# Reshaping a nanobody against the phosphocarrier protein HPr

The target, HPr from Enterobacterales: MITSKIRFINPMGFHSRPCATFSKMAKKFNCNVRLVNKEKEADGKSMLALMKLGIVHDSTITLLCEGEQDKEASEILSQYLSTLVEEAG

The starting nanobody: EVQLLESGGGEVQPGGSLRLSCAASGFTTSSKVSSWYRQAPGKQREWVSVISRSGFTLYAESVKGRFTISRDNAKNTLYLQMSSLRAEDTAVYYCVRAGSIGGGTIISLSPYWGQGTLVTVKP

Predicted starting complex, target first:
């Protein structure tokens, strides 16, 4: 299992579009993917579950990857979460 | 210390091809997760492709089968080979290198961005 803490910096939050992108990326890996915000946890391969986490700008979130491809999943998914920046408007 | 320079953009007809380059100076880039993003006029910046430290690649569905991400460790350069270009591929393309990526409790949020290179696919 690989655990990463990430500062989420997207001013627009973790809305439907980035949740869809994240879940599609996560589905490419042979491992369990979970994302935690405060006390809420979601299956990283479920767009709907991800949207319920309430992740906003400057949230500190936890990514957990466990399985055969957990190293690749952790590297790629954490980069996406830590670098996503959208303009307001 | 670390500098990224994108190049290879330009004007091209639909169906054409371009190869974008991202040269890095400073530390080696072979040990870093590297991505391409793009931003079309009036649109949000969107993820295009990523290559992991081990060479595992992923692509956005909109470009899969048409774009190829690669790198040349000897030249410390990241590439994006684009083919079958469409009008909707018109955008400024950016390369991104993470400043650090770690297993553990904290990941740096200071990825390195390039200046971008403009790709225009004429209608």
């Amino acid at each position: 299992m690989i655990t990463s803490k990430i500062r989420f910096i997207n001013p627009m939050g973790f809305h439907s579009r980035p949740c869809a992108t994240f879940s599609k990326m996560a589905k490419k890996f042979n491992c369990n993917v979970r994302l935690v915000n405060k006390e809420k946890e979601a299956d990283g391969k479920s767009m709907l579950a991800l949207m319920k986490l309430g992740i906003v700008h400057d949230s500190t979130i936890t990514l957990l990857c466990e399985g055969e491809q957990d190293k690749e999943a952790s590297e790629i998914l954490s980069q996406y979460l830590s670098t996503l920046v959208e303009e307001a408007g | 210390e670390v500098q990224l320079l994108e190049s290879g953009g330009g004007e091209v007809q639909p169906g054409g091809s371009l190869r974008l380059s991202c040269a890095a100076s400073g530390f080696t880039t072979s040990s870093k997760v590297s991505s391409w993003y793009r931003q079309a006029p009036g649109k949000q910046r969107e993820w295009v492709s990523v290559i992991s430290r081990s060479g595992f690649t992923l692509y956005a569905e909109s470009v899969k089968g048409r774009f190829t991400i690669s790198r040349d460790n000897a030249k410390n350069t990241l590439y994006l080979q684009m083919s079958s270009l469409r009008a909707e591929d018109t955008a400024v393309y950016y390369c991104v290198r993470a400043g650090s990526i770690g297993g553990g409790t904290i990941i740096s949020l200071s990825p390195y961005w390039g200046q971008g290179t403009l790709v225009t696919v004429k209608p």

The site centred on a helical face of HPr, where hydrophobic Met25, Phe29, Ile76 and Tyr80 lay alongside polar Glu72, Glu75, Gln79 and Thr83. The nanobody covered this face with its framework and the binding loops CDR1 and CDR2, while CDR3 reached to a strand around target Lys5.

Residues are numbered sequentially along each chain, without an antibody numbering scheme. All structures and binding outcomes here came from computation, not measurement.

## Step 1: Arginine in place of Ser52

Ser52, in the binder's CDR2, rested against target Ile76. With arginine there, predicted binding was far weaker than for the starting design. No reliable pose emerged, so there were no new contacts to inspect. A long, charged side chain probably could not fit where serine sat so close to the helix.

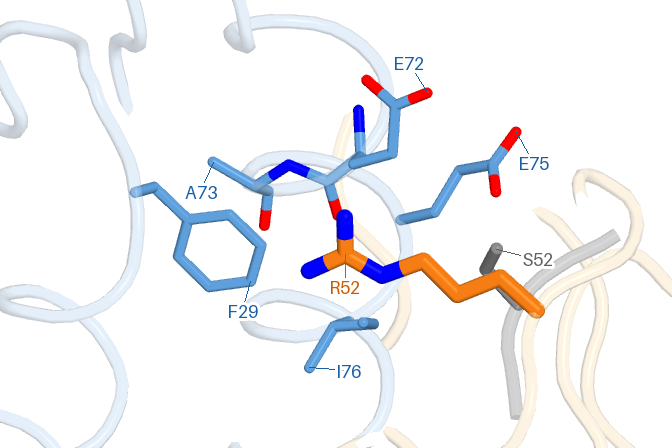
Arginine in place of Ser52, overlaid on the earlier pose near target Glu72, Glu75 and Ile76, with the old side chain gray, the new one orange and target residues blue. Dashes in these pictures mark polar contacts in a single prediction; the text goes by what most predictions agree on, which may be fewer bonds.

## Step 2: Methionine in place of Ser34

In CDR1, Ser34 only grazed target Gln79. The methionine variant scored far above the starting design and became the best design so far.

Met34 itself made no lasting contact with HPr. Nearby, binder Tyr37 traded its hydrogen bond to target Thr83 for packing against Thr83 and Leu84, and binder Val96 also settled against Thr83. Methionine may have filled space within the nanobody and so adjusted its binding face.

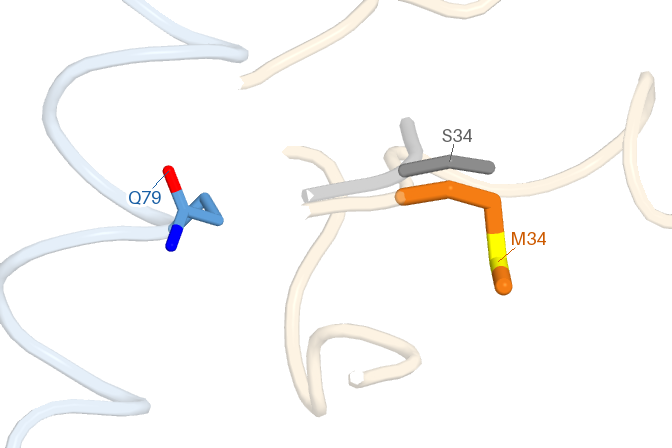
Methionine in place of Ser34, with target Gln79.

## Step 3: Isoleucine in place of Ser100

Ser100 of CDR3 lightly brushed target Ser78, Gln79 and Ser82. Isoleucine made predicted binding weaker, and serine stayed. The new side chain found no steady partner, and the backbone hydrogen bonds from binder Gly103 and Gly104 to target Ser4 and Thr3 disappeared. A branched, hydrophobic residue may have disturbed the loop's shape.

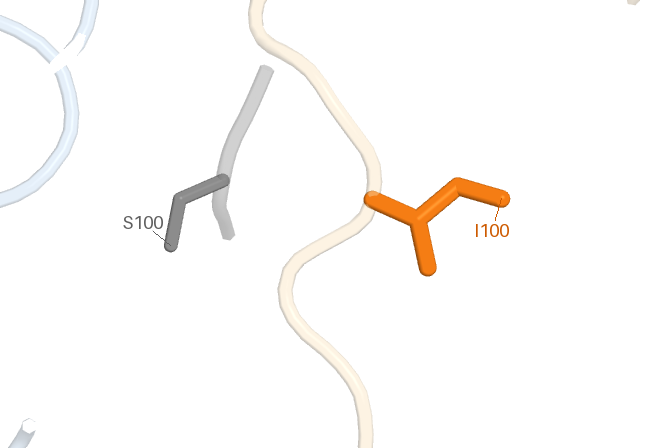
Isoleucine in place of Ser100, with the earlier binder overlaid on the new pose and no target residue close enough to draw.

## Step 4: Tyrosine in place of Gly103, glutamine in place of Ile106

Both replacements fell in CDR3, where Gly103 made a backbone hydrogen bond to target Ser4 and Ile106 just reached target Lys5. The pair scored far below the best design so far.

Tyr103 lay against target Ile2 without that hydrogen bond, Gln106 remained at the fringe of Lys5, and binder Tyr37 lost contact with target Leu84. Giving up glycine's flexibility or isoleucine's hydrophobic surface could have been costly, but the effects could not be separated.

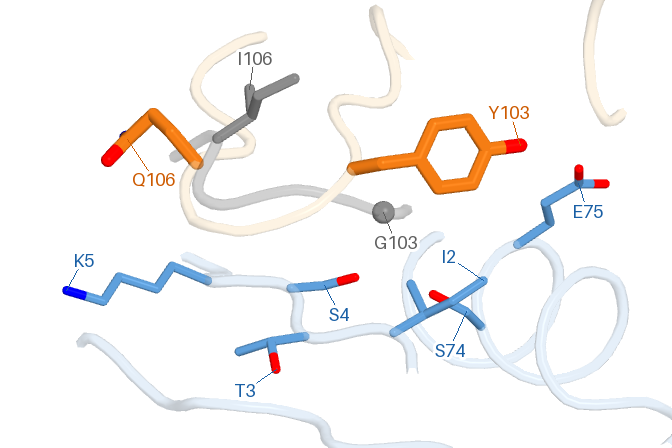
Tyrosine in place of Gly103 and glutamine in place of Ile106, near target Ile2, Thr3, Ser4 and Lys5.

## Step 5: Proline in place of Val33, glycine in place of Thr105

Val33 of CDR1 sat against target Glu75 and Gln79, while Thr105 of CDR3 skimmed target Thr3 and Lys5. Predicted binding was stronger, and both replacements were carried forward with Met34.

Pro33 kept valine's contacts, and Gly105 only brushed Lys5. The backbones of binder Val96 and Ala98 gained hydrogen bonds to target Gln79, in Ala98's case replacing a packing contact, and binder Tyr37 regained its bond to target Thr83. Binder Gly103 and Gly104 lost their bonds to the target. A stiffer CDR1, a more flexible CDR3 or both may have improved the fit around Gln79.

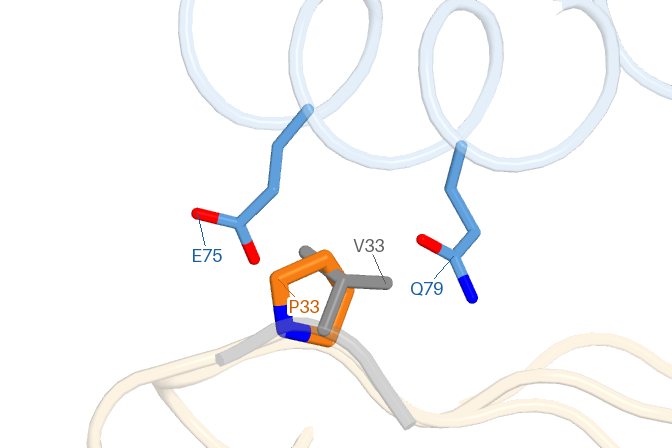
Proline in place of Val33, beside target Glu75 and Gln79.

## Step 6: Histidine in place of Ile107, threonine in place of Ser110

Ile107 of CDR3 paired backbone to backbone with target Lys5 and Arg7 and leaned on Ile6 between them. Binder Ser110 had no regular contact. This variant scored below the best design so far.

His107 lost the pairing and hardly reached Lys5, while Thr110 stayed out of contact. Target Gln79 gained a hydrogen bond from binder Pro33's backbone but lost those from Val96 and Ala98. Isoleucine favours extended strands, so its removal was a plausible cause, though Thr110 may have contributed.

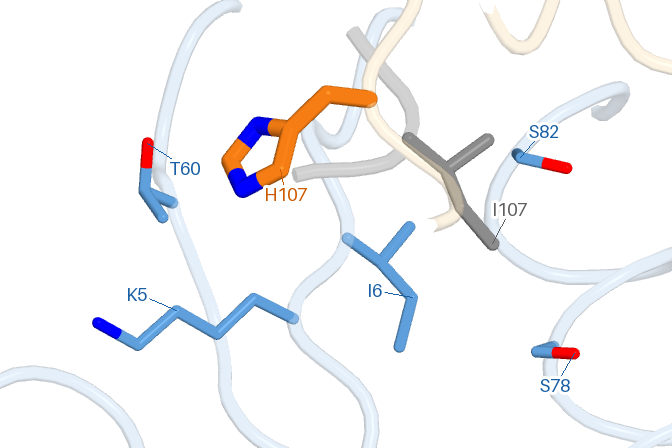
Histidine in place of Ile107, near target Lys5 and Ile6.

## Step 7: Aspartate in place of Ser31, threonine in place of Ile106

Ser31 of CDR1 had no stable contact, whereas Ile106 of CDR3 now lay across target Lys5, Ile6, Arg7 and Thr60. Predicted binding was essentially unchanged, and neither replacement was kept.

Asp31 also found no partner, and Thr106 retained only Lys5 and Ile6. Threonine branches near the backbone as isoleucine does, which may have been enough to support the strand.

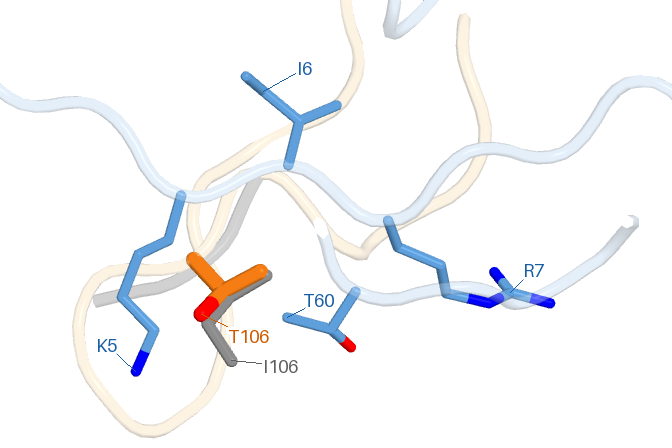
Threonine in place of Ile106, with target Lys5, Ile6, Arg7 and Thr60.

## Step 8: Serine in place of Ala98, isoleucine in place of Ser100

Within CDR3, Ala98 bonded through its backbone to target Gln79, and Ser100 no longer touched HPr consistently. Together, the replacements weakened predicted binding.

Ser98 added a hydrogen bond to Gln79, and Ile100 met target Ser78 and Ser82. Further along, however, binder Ile106 lost target Thr60, and Ile107 lost its hold on target Lys5 and Ile6. The loop seemed to gain contact with the helix at the expense of the strand.

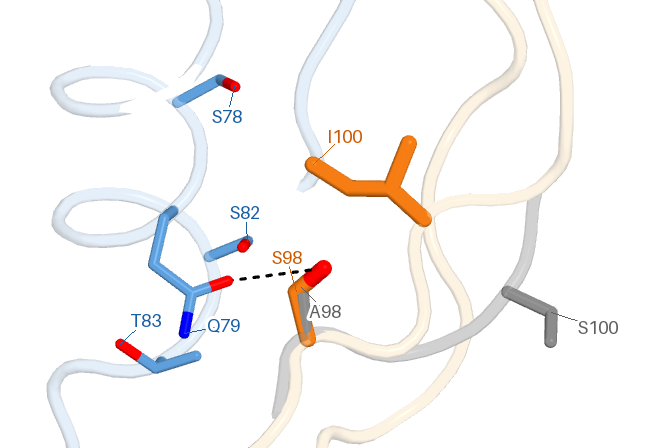
Serine in place of Ala98 and isoleucine in place of Ser100, near target Ser78, Gln79 and Ser82.

## Step 9: Valine in place of Phe56, tyrosine in place of Ser108

Phe56 of CDR2 bridged target Phe29 and Ile76, and Ser108 of CDR3 sat against target Arg7. The result fell far below the best design so far.

Val56 touched target Glu72 instead of the hydrophobic pair, and Tyr108 scarcely met Arg7. Binder Gln44, Arg53 and Ala98 also lost hydrogen bonds to HPr. Either uncovering the hydrophobic patch or crowding the strand could have explained the drop.

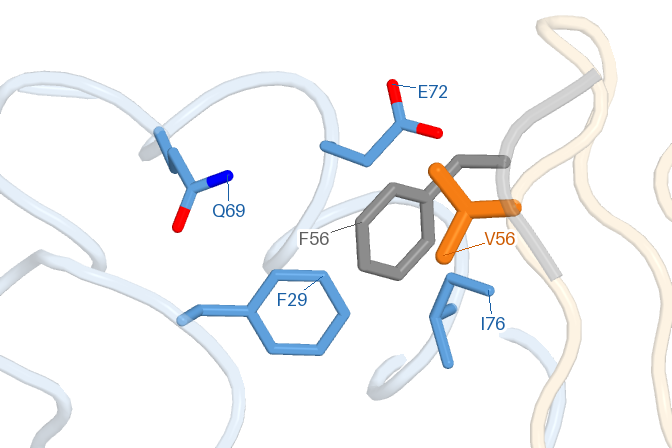
Valine in place of Phe56, near target Phe29, Glu72 and Ile76.

## Step 10: Alanine in place of Ser54

Ser54, in CDR2, formed a hydrogen bond with target Glu72. The alanine variant scored about level with the best design so far and was not adopted. Lacking a hydroxyl, Ala54 made only glancing contact with Glu72. The bond was apparently worth little, perhaps because water could satisfy the glutamate equally well.

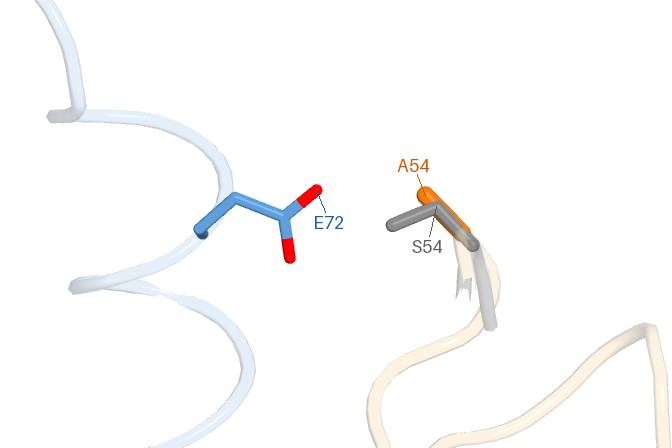
Alanine in place of Ser54, beside target Glu72.

## Step 11: Valine in place of Phe56

This time the only change was to binder Phe56, the ring spanning target Phe29 and Ile76. Predicted binding was far weaker.

Val56 reached Ile76 but not Phe29, and the hydrogen bonds from binder Gln44 to target Glu87 and from binder Val96 to target Gln79 were lost. Valine alone was thus enough for a large drop, probably because it was too short to cover the patch.

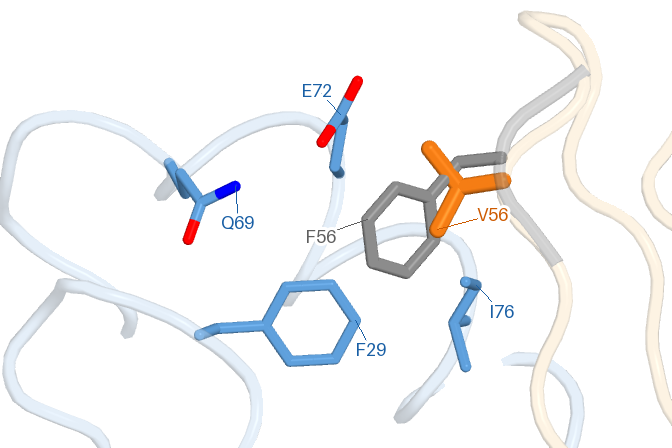
Valine in place of Phe56, with target Phe29, Gln69, Glu72 and Ile76.

## Step 12: Isoleucine in place of Ser100

Binder Ser100, which had no steady partner, was again replaced alone, now with Pro33 and Gly105 present. The variant scored below the best design so far.

Ile100 made no lasting contact, and binder Val96 lost its backbone bond to target Gln79. Every variant with Ile100 had now fared worse, whether or not it touched HPr, which suggested an effect on loop shape.

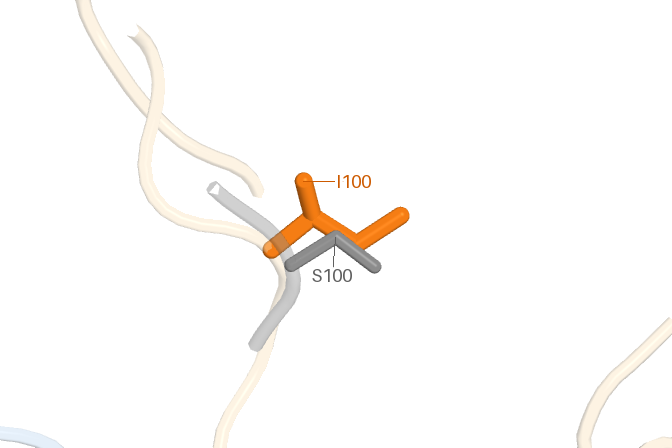
Isoleucine in place of Ser100, with no target residue near enough to show.

## Step 13: Tyrosine in place of Ser108, threonine in place of Pro111

Toward the end of CDR3, Ser108 contacted target Arg7, and Pro111 nestled against target Ile9 and Thr83. Replacing both left predicted binding far weaker.

Tyr108 only grazed Arg7, and Thr111 kept Thr83 but not Ile9. The losses spread to binder Val50, Val96 and Ile106, which gave up contacts with target Ile76, Gln79 and Ile6, respectively. Added bulk, lost rigidity or both may have unsettled the loop.

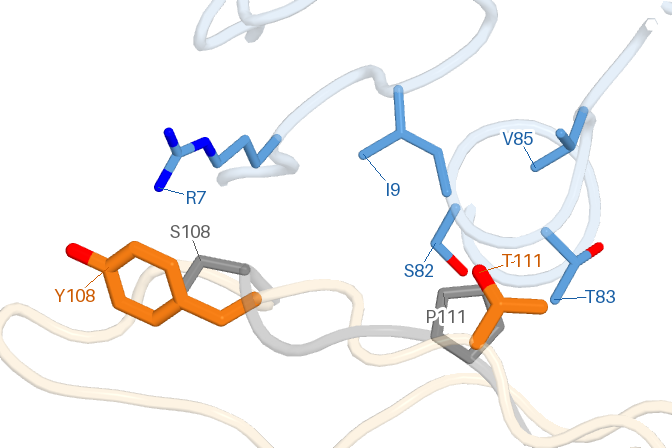
Tyrosine in place of Ser108 and threonine in place of Pro111, near target Arg7, Ile9 and Thr83.

## Step 14: Threonine in place of Pro111

Binder Pro111, which touched target Ile9 and Thr83, was next replaced by itself. The design scored far below the best design so far.

Thr111 stayed against Thr83 and gained a hydrogen bond to the backbone of target Ser82, but again lost Ile9. Binder Ser108 came away from target Arg7, and binder Val96 lost its bond to target Gln79. Proline's ring likely supplied packing and backbone restraint that a new hydrogen bond could not make up for.

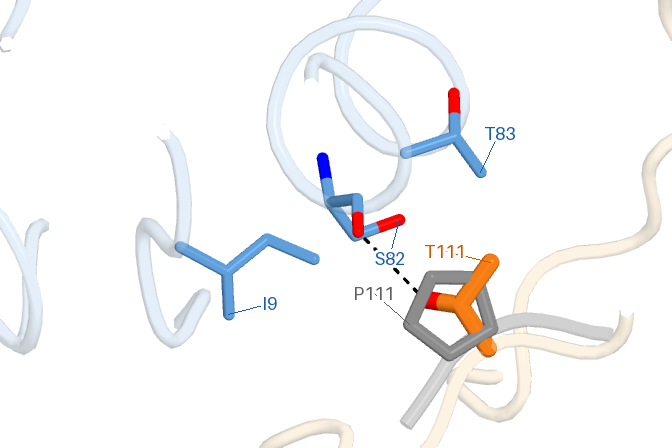
Threonine in place of Pro111, with target Ile9, Ser82 and Thr83.

## Step 15: Serine in place of Ala98, histidine in place of Ile107

These CDR3 residues held different parts of HPr: Ala98 bonded to Gln79 on the helix, and Ile107 ran along the strand from Lys5 to Arg7. Predicted binding came out weaker.

Ser98 merely brushed the helix. His107 kept the Lys5 bond and Ile6 contact but lost the Arg7 bond, and its binder neighbours Ile106 and Ser108 lost packing too. Both variants with His107 therefore loosened the strand pairing, although neither tested histidine alone.

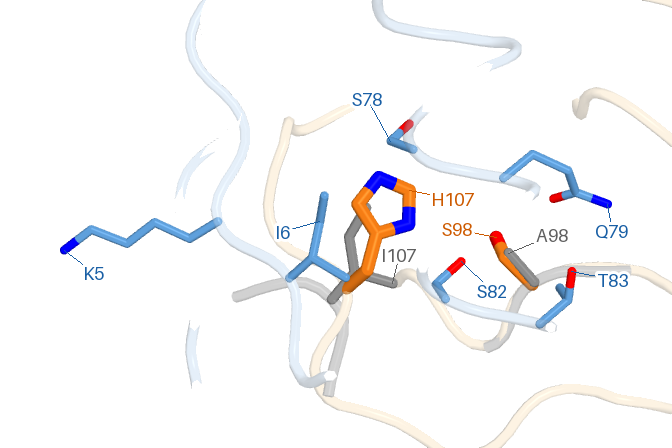
Serine in place of Ala98 and histidine in place of Ile107, near target Lys5, Ile6 and Gln79.

## Step 16: Tryptophan in place of Phe56

A larger aromatic ring went into CDR2 where Phe56 lay over target Phe29 and Ile76. It scored far below the best design so far.

Trp56 kept both contacts and added target Lys28, but binder Ser52 and Ser54 lost their hydrogen bonds to target Glu72. The extra bulk may have pushed CDR2 out of position. Given step 10, the Ser54 bond alone was unlikely to account for the drop.

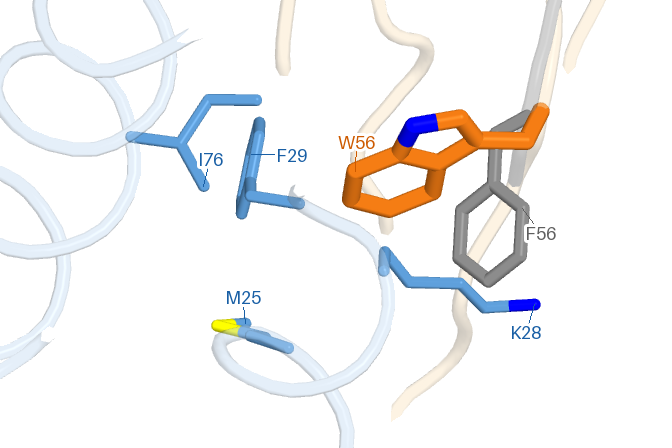
Tryptophan in place of Phe56, with the earlier binder overlaid on the new pose near target Lys28, Phe29 and Ile76.

## Step 17: Phenylalanine in place of Leu58

Leu58 of CDR2 fitted against target Met25, Lys28 and Phe29. With phenylalanine, predicted binding was far weaker.

Phe58 kept Met25 and Lys28 but lost Phe29, and the pose shifted. Binder Phe56 left target Ile76, and binder Arg53 lost its backbone bond to target Glu75. The rigid ring probably fitted poorly here. Binder Ile101 reached Glu75 and binder Lys64 moved away from the like charge of Lys28, but these changes did not compensate.

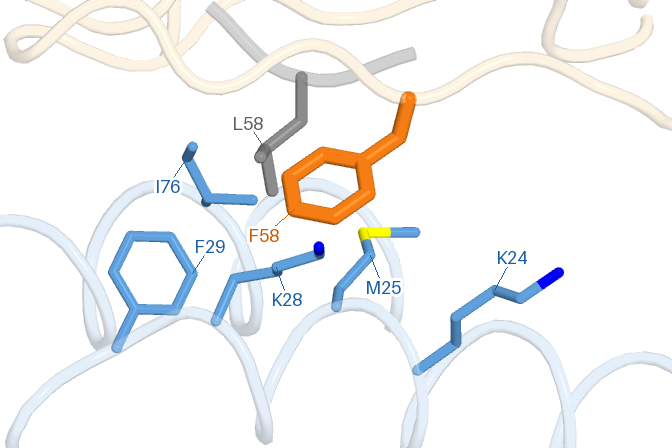
Phenylalanine in place of Leu58, near target Met25, Lys28 and Phe29.

## The resulting design

The best design overall came from step 5, with proline in place of Val33, methionine in place of Ser34 and glycine in place of Thr105. Its predicted binding was far stronger than that of the starting nanobody, and its interface was modelled with confidence.

Its sequence: EVQLLESGGGEVQPGGSLRLSCAASGFTTSSKPMSWYRQAPGKQREWVSVISRSGFTLYAESVKGRFTISRDNAKNTLYLQMSSLRAEDTAVYYCVRAGSIGGGGIISLSPYWGQGTLVTVKP

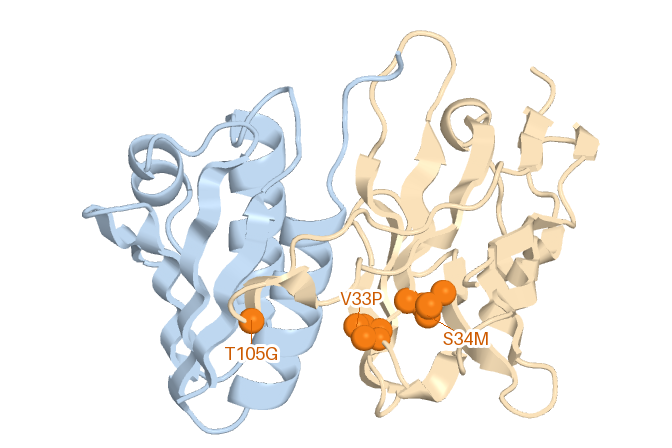
The whole final complex, with HPr pale blue, the nanobody pale orange and the side chains that differ from the start as orange spheres.

## What HPr wanted from a binder

On the hydrophobic patch of target Met25, Phe29 and Ile76, the predictions favoured closely sized CDR2 side chains: phenylalanine at 56, leucine at 58 and a small serine at 52. Along the helix, they favoured hydrogen bonds to target Gln79 and Thr83, supplied by binder Ser35, Tyr37 and the backbones of Val96 and Ala98. Binder Met34 gave a large predicted gain without steady target contact, and Pro33 and Gly105 helped as a pair.

In CDR3, the preferred arrangement paired the backbone of Ile107 with target Lys5 and Arg7, and set Pro111 against target Ile9 and Thr83. Binder positions 31, 54 and 106 tolerated the modest changes of steps 7 and 10.

The predictions argued against arginine at binder position 52, a smaller or larger residue at 56, phenylalanine at 58, isoleucine at 100 and threonine at 111. New contacts generally did not pay when they displaced the existing hydrophobic packing or strand pairing.